# Mutating a minibinder against ribosome-binding factor A

The target is ribosome-binding factor A from Deferribacterales.

Target sequence: MRDRRVGELLRSEIMDVIIKEVNDPKIKDVVLTKIDVTKDLSIAKVYFSTYNKSAKEGIERGLNRSAGFIRHCILKGLRLKKVPTLRFIYDDSGDYGQKIDGLLKDITSE

Starting binder sequence: SEKKKIKKLKKLFKLIDKLSKKYDKAYKAYEASGKKDLDIQYKAGDLGGDIDMTRVDIIRTLNSQ

Modelled complex:
């Protein structure tokens, strides 16, 4: 579907900007997991994960503080004519799986 | 109403123009720092965020009844 291909290009452009334009070491170690665009195409919800789970709230704040900078850098790159407003959201789906695994360990422990 | 809608849009476009000029100035300062001054990057980011919120307000105003 065309929206999926645009989402994949947007994901690539966001990471390029984070690596090349953003000089903030706190947010360079993120992985973008999915992008959901609102129906009015005004906002892209950009989900991320990080190996540094204890810093996830600080990373989320840093990403969102840099979101306007990131979006405007993408527009300068000329590969996308329209870029929705970016909103970064921590993807806690892996955390949920770890929480369930922890509960199972507690139940099965001696 | 259309008259109220047009008045709101005029205010939003004036705001986005003002913010865009400030953003460009901040970004040029960031480039001049060798893209290393985090305080300037954050200022550009705050201005870009304000532009982006204003853009969403414009889109939703255009789509309102």
């Amino acid at each position: 579907m065309r929206d999926r291909r645009v989402g994949e290009l947007l994901r690539s452009e966001i990471m390029d900007v984070i690596i090349k334009e953003v000089n903030d070491p706190k947010i360079k170690d993120v992985v973008l997991t999915k992008i959901d665009v609102t129906k009015d195409l005004s906002i892209a919800k950009v989900y991320f994960s990080t190996y540094n789970k204890s810093a996830k709230e600080g990373i989320e704040r840093g990403l969102n503080r840099s979101a306007g900078f990131i979006r405007h850098c993408i527009l300068k790159g000329l590969r996308l004519k329209k870029v929705p407003t970016l909103r970064f959201i921590y993807d806690d789906s892996g955390d949920y799986g770890q929480k369930i695994d922890g509960l199972l360990k507690d139940i099965t422990s001696e | 109403s259309e008259k109220k809608k047009i008045k709101k849009l005029k205010k939003l476009f004036k705001l986005i123009d003002k913010l865009s000029k400030k953003y460009d100035k901040a970004y040029k300062a960031y480039e001049a720092s060798g893209k290393k001054d985090l305080d300037i990057q954050y200022k550009a980011g705050d201005l870009g965020g304000d532009i982006d919120m204003t853009r969403v307000d414009i889109i939703r105003t255009l789509n309102s009844q």

All structures and binding effects here are computational predictions, not experimental measurements.

## Gln41→Trp

With Gln41→Trp in its second helix, the design is expected to be a weaker binder than the starting sequence, our initial reference. Gln41 hydrogen-bonds to target Ser66 and rests against Phe69. Tryptophan keeps both interactions and reaches target Glu21 and Val22 as well.

Elsewhere, however, binder Asp52 loses its hydrogen bond to target His72, and binder Tyr27 leaves target Lys76. Accommodating the bulky ring may cost more than the added packing returns. The reference stays.

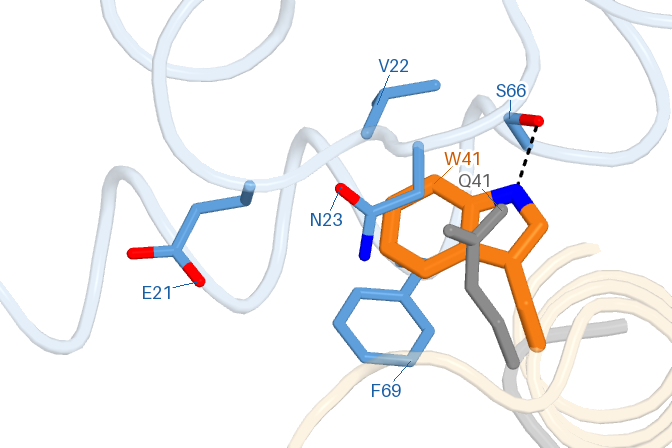
Gln41→Trp, with the old side chain in gray, the new one in orange, and target Glu21, Val22, Ser66 and Phe69 in blue. Dashes in these pictures mark polar contacts in a single prediction; a bond that most other predictions lack is treated as absent in the text.

## Tyr30→Leu and Arg55→Glu

Pairing Tyr30→Leu with Arg55→Glu has a strongly negative predicted effect, and neither is kept. In the reference, Tyr30 on the first helix lies against target Phe69 and hydrogen-bonds to the Glu21 backbone. Binder Arg55, on the second helix, bonds to target Thr85 and the Ser42 backbone while lying alongside Arg71.

Leucine lacks tyrosine's hydroxyl, and glutamate cannot replace arginine as a hydrogen-bond donor. Either loss could matter, but the variant cannot be placed reliably on the target, so its contacts are unknown.

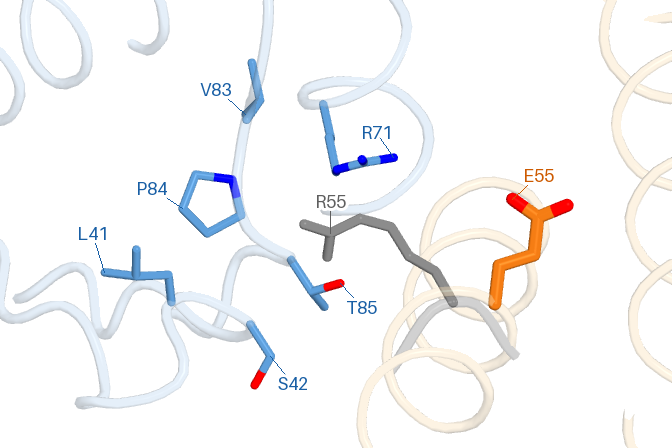
Arg55→Glu overlaid on the reference pose, near target Ser42, Arg71 and Thr85.

## Glu2→Leu and Asp37→Ser

The design carrying Glu2→Leu and Asp37→Ser is expected to be a stronger binder, and it becomes the reference. Position 2, in the first helix, has no lasting target contact before or after. In the loop, Ser37 grazes target Asn23, where aspartate made no steady contact, and binder Tyr27 gains a hydrogen bond to target Glu21.

Removing negative charge might ease the loop's approach to target Glu21 and Asp24, but the contacts offer little explanation, and neither mutation can be credited alone.

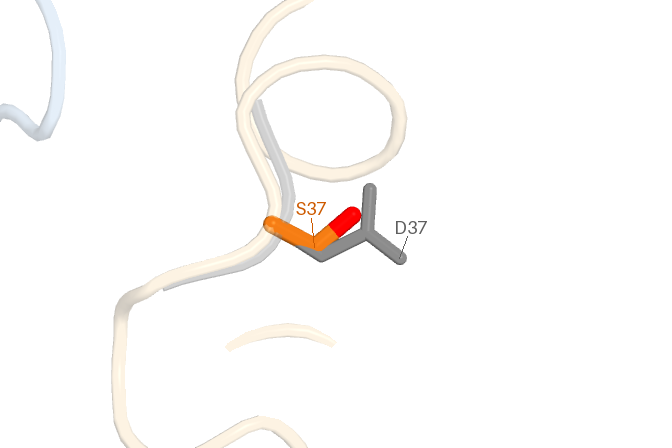
Asp37→Ser, with no target residue near enough to be drawn.

## Tyr27→Ile and Val56→Ile

Tyr27→Ile and Val56→Ile together give a much weaker predicted binder, so the reference holds. Ile27 still touches target Phe69 but gives up tyrosine's contact with Lys76 and its hydrogen bond to Glu21. On the binder's second helix, Val56 sits against target Thr85, whereas the larger isoleucine only skims it.

Binder Asp52 also loses its backbone hydrogen bond with target Thr85, and binder Arg60 its salt bridge to target Asp40. This suggests that the second helix sits less well, though the two mutations are not separated here.

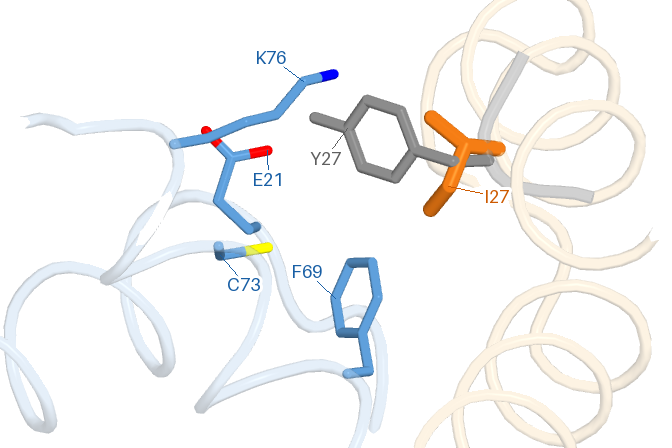
Tyr27→Ile beside target Glu21, Phe69, Cys73 and Lys76.

## Asp52→Lys and Ile59→Asn

The predicted effect of Asp52→Lys with Ile59→Asn is strongly negative, and both are dropped. Asp52 forms a salt bridge with target Arg71, hydrogen-bonds to His72 and also engages Thr85. Farther along the second helix, binder Ile59 leans on target Ser42.

No dependable bound arrangement emerges for the variant. Lysine would bring a positive charge up to target Arg71, a plausible source of repulsion, while asparagine would replace a nonpolar contact with a polar group.

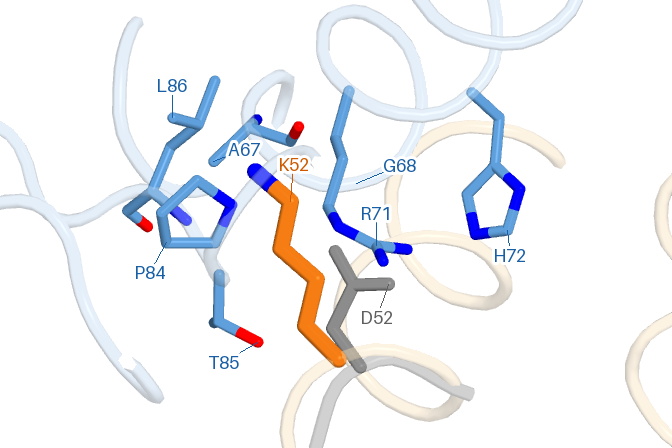
Asp52→Lys superimposed on the reference pose, with target Arg71, His72 and Thr85.

## Met53→Tyr

Met53→Tyr is expected to make a stronger binder and is carried into the reference. Methionine at this second-helix position only brushes target Arg87, while tyrosine settles against Thr85 on the same strand. Binder Val56 also gains contact with target Ser42.

A flat, rigid ring may cover the strand better than a flexible chain. The predicted gain comes despite lost hydrogen bonds from binder Tyr27 to target Glu21 and from binder Arg55 to target Thr85.

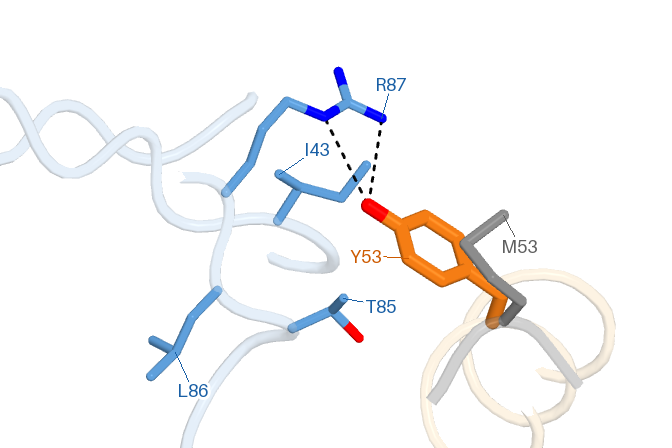
Met53→Tyr with target Ile43, Thr85, Leu86 and Arg87.

## Ala32→Lys and Ala44→Val

Combining Ala32→Lys and Ala44→Val yields a far weaker predicted binder, leaving the reference unchanged. Ala32, in the first helix, makes no consistent target contact, and Ala44, in the second, lightly touches target Phe69.

The variant's position on the target is too uncertain to read contacts from. Valine's branched side chain may crowd the space beside Phe69, and it favors helices less than alanine does, but the new lysine could also contribute.

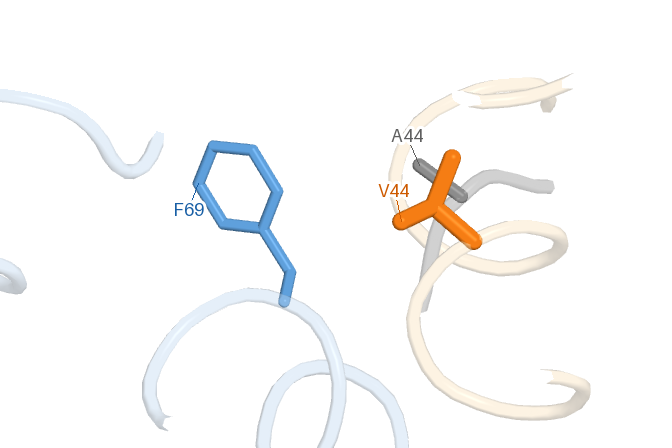
Ala44→Val next to target Phe69.

## Ala29→Lys and Gly49→Asn

For Ala29→Lys plus Gly49→Asn, the predicted effect is positive, and both join the reference. Position 29, in the first helix, has no steady target contact with either side chain. Gly49, in the second, scarcely reaches target Gly68, but asparagine hydrogen-bonds to the backbone of target Asn64, Arg65 and Gly68.

An amide can both donate and accept hydrogen bonds, which suits exposed backbone. That makes Asn49 a plausible explanation, although it is not tested apart from Lys29.

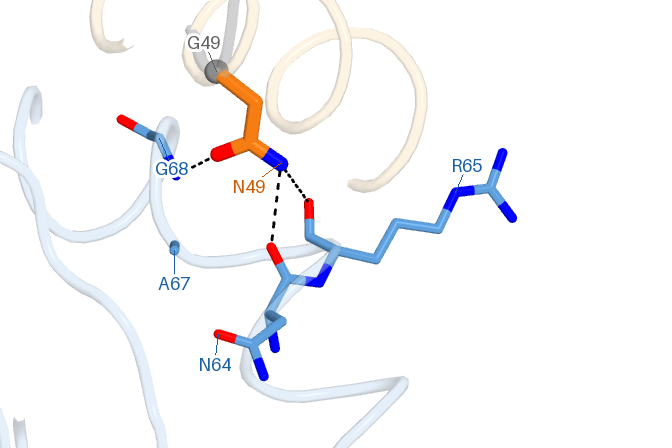
Gly49→Asn alongside target Asn64, Arg65, Ala67 and Gly68.

## Tyr30→His and Tyr42→Ser

A design with Tyr30→His and Tyr42→Ser is expected to be a weaker binder and is set aside. His30 keeps a ring against target Phe69 but loses the hydrogen bond to the Glu21 backbone. Binder Tyr42, early in the second helix, bonds to target Asp24 and lies along Arg65, whereas serine retains only a glancing contact with Arg65.

Both replacements seem too short to span the gaps that tyrosine bridges. Other hydrogen bonds rearrange, with binder Gln41 losing target Ser66 and binder Arg55 regaining target Ser42 and Thr85.

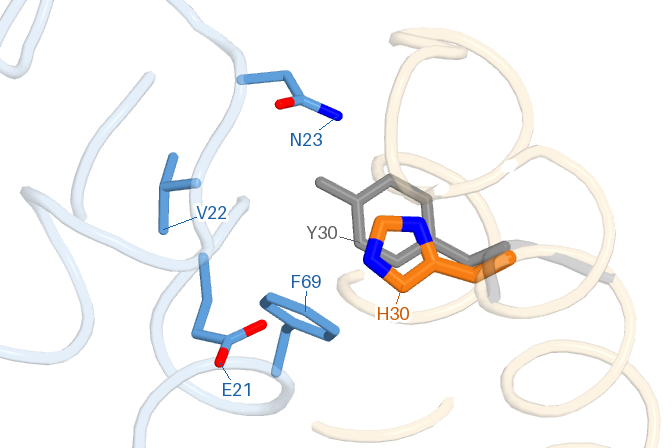
Tyr30→His near target Glu21, Val22, Asn23 and Phe69.

## Tyr23→Val and Tyr42→Gln

Tyr23→Val with Tyr42→Gln has a large negative predicted effect, so the reference keeps both tyrosines. Tyr23, on the first helix, rests against target His72, a contact valine does not make. Binder Gln42 stays against target Arg65 and hydrogen-bonds to it, but the link to Asp24 disappears.

Binder Tyr27 meanwhile shifts from target Lys76 to His72. It may be filling the vacated space, without making up for the two missing rings.

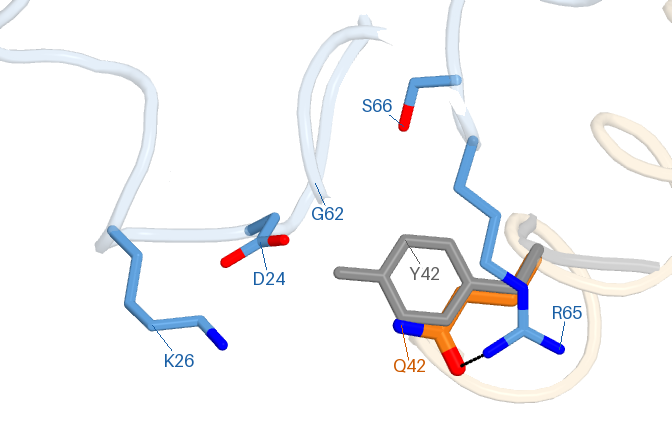
Tyr42→Gln among target Asp24, Lys26, Gly62, Arg65 and Ser66.

## Arg55→Ala and Asn63→Gln

Arg55→Ala and Asn63→Gln are predicted to weaken binding, and the pair is not adopted. Near the binder's end, position 63 only grazes target Asp40 with either amide. Binder Arg55 lies against target Arg71 despite their shared positive charge, and alanine removes both the close charge and the contact.

Arginines can stack through their flat ends and long chains, so the packing here may be worth more than the repulsion costs.

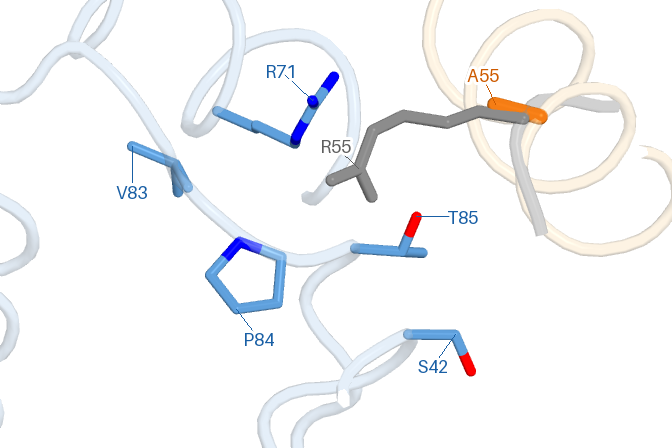
Arg55→Ala with target Ser42, Arg71, Val83, Pro84 and Thr85.

## Tyr23→Thr

On its own, Tyr23→Thr is expected to produce a much weaker binder, and the reference stands. Like valine, threonine loses the contact with target His72, and binder Tyr27 again moves from target Lys76 to His72. A salt bridge appears between binder Glu31 and target Lys76 but does not rescue the design.

This single mutation isolates the importance of position 23. Nonpolar valine and polar threonine lose the same contact, suggesting that the ring's reach and flat face are what count.

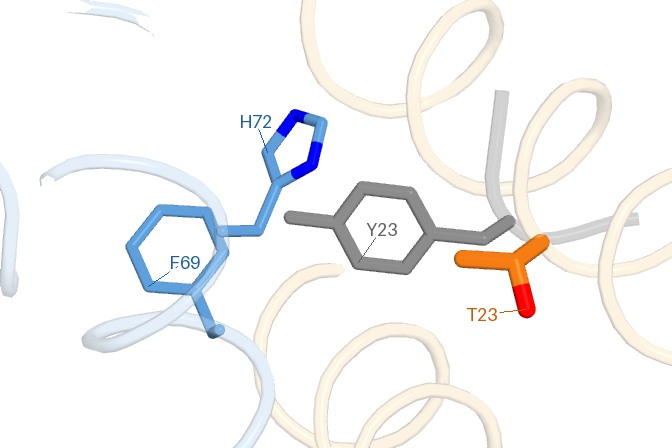
Tyr23→Thr beside target Phe69 and His72.

## Asp52→Asn

The predicted effect of Asp52→Asn is strongly negative, so aspartate stays. Asparagine preserves the interactions with target Thr85, but the salt bridge to Arg71 becomes an ordinary hydrogen bond and the bond to His72 vanishes. New polar contacts from binder Tyr27 and Glu31 to target Lys76 do not compensate.

Because the two side chains are almost the same shape, the result points to a need for the negatively charged carboxylate itself.

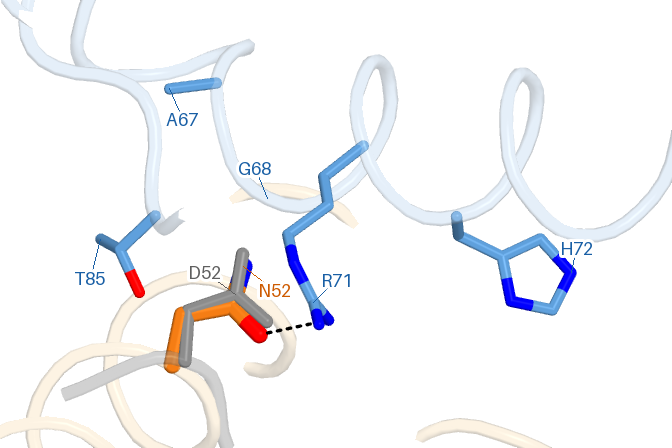
Asp52→Asn near target Gly68, Arg71, His72 and Thr85.

## Asp46→Glu and Arg55→Tyr

With Asp46→Glu and Arg55→Tyr, the design is expected to be a weaker binder and does not replace the reference. Asp46, on the second helix, sits against target Arg65 in a salt bridge. Glutamate has the same charge yet hardly meets Arg65, perhaps because its extra carbon misplaces the carboxylate.

Binder Tyr55 fails to take over arginine's contact with target Arg71, and binder Arg60 loses its hydrogen bond to target Ser42. Either mutation could account for the decline.

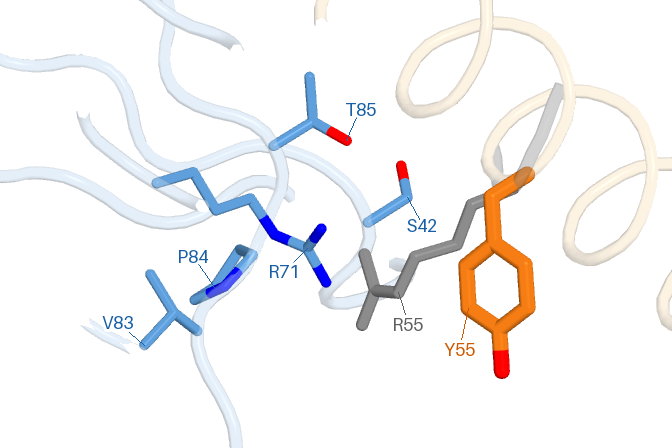
Arg55→Tyr shown with target Ser42, Arg71 and Thr85.

## Tyr42→Val and Asp52→Arg

Tyr42→Val together with Asp52→Arg makes a far weaker predicted binder, and both are discarded. There is no trustworthy model of this complex, so any explanation rests on the reference contacts.

Valine cannot reproduce Tyr42's hydrogen bond to target Asp24 and offers less surface to Arg65. Arginine at binder position 52 would replace the salt bridge to target Arg71 with like charges, consistent with the other designs that lose this acid.

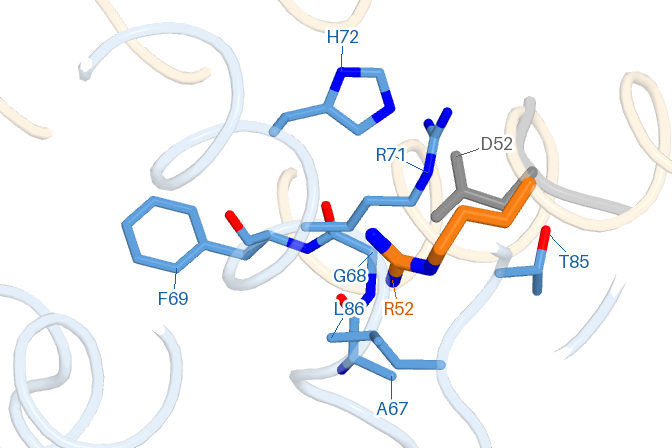
Asp52→Arg placed on the reference pose, near target Gly68, Arg71, His72 and Thr85.

## Tyr27→Val

Tyr27→Val leaves predicted binding essentially unchanged, and the reference retains tyrosine. Valine keeps the contact with target Phe69 and gives up Lys76, while binder Tyr23 gains contact with target Phe69.

Packing against Lys76 therefore looks dispensable. This also hints that Val56→Ile contributed to the large drop seen alongside Tyr27→Ile, although isoleucine and valine need not behave alike at position 27.

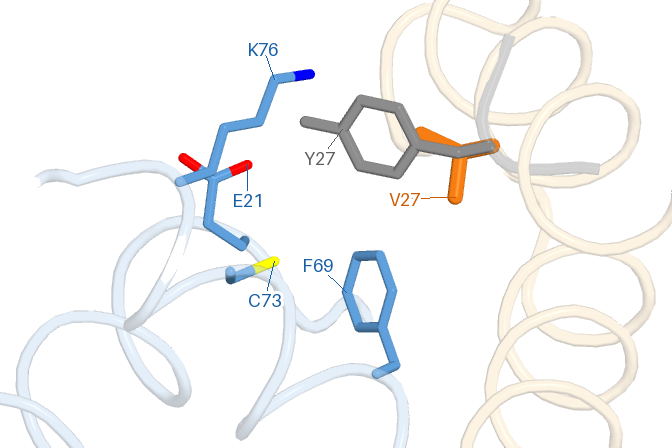
Tyr27→Val with target Glu21, Phe69, Cys73 and Lys76.

## The resulting binder

The best design overall carries Glu2→Leu, Ala29→Lys, Asp37→Ser, Gly49→Asn and Met53→Tyr, and is expected to be a much stronger binder than the start. Its interface is modelled with confidence, and in this model binder Tyr53 also hydrogen-bonds to target Arg87.

Final binder sequence: SLKKKIKKLKKLFKLIDKLSKKYDKAYKKYEASGKKSLDIQYKAGDLGNDIDYTRVDIIRTLNSQ

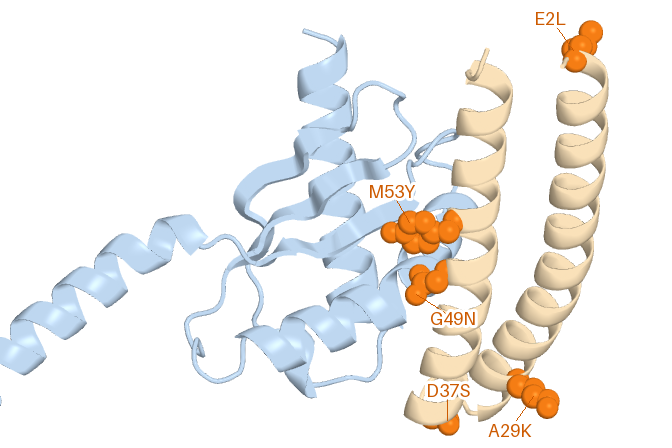
The whole final complex, with the target in pale blue, the binder in pale orange and the side chains that differ from the start as orange spheres.

## What this target wants from a binder

The predictions most clearly favor aspartate at binder position 52, facing target Arg71 and His72, and an aromatic ring at binder position 23 against that same histidine. They also favor tyrosine at position 53, over target Thr85 and Arg87, and glutamine rather than tryptophan at position 41. At position 27, valine's smaller nonpolar contact with target Phe69 appears sufficient.

Paired mutations give more tentative support to a small amide at binder position 49 for the target's helical backbone, and a short acid at position 46 for target Arg65. They likewise support tyrosines at positions 30 and 42, which combine packing with hydrogen bonds, and arginine at position 55.

The predictions argue against neutralizing or reversing the charge of binder Asp52, shortening Tyr23 and, less certainly, adding bulk at Ala44 or Val56. They favor new contacts that fill open space while leaving the interactions around target Arg71 and His72 intact.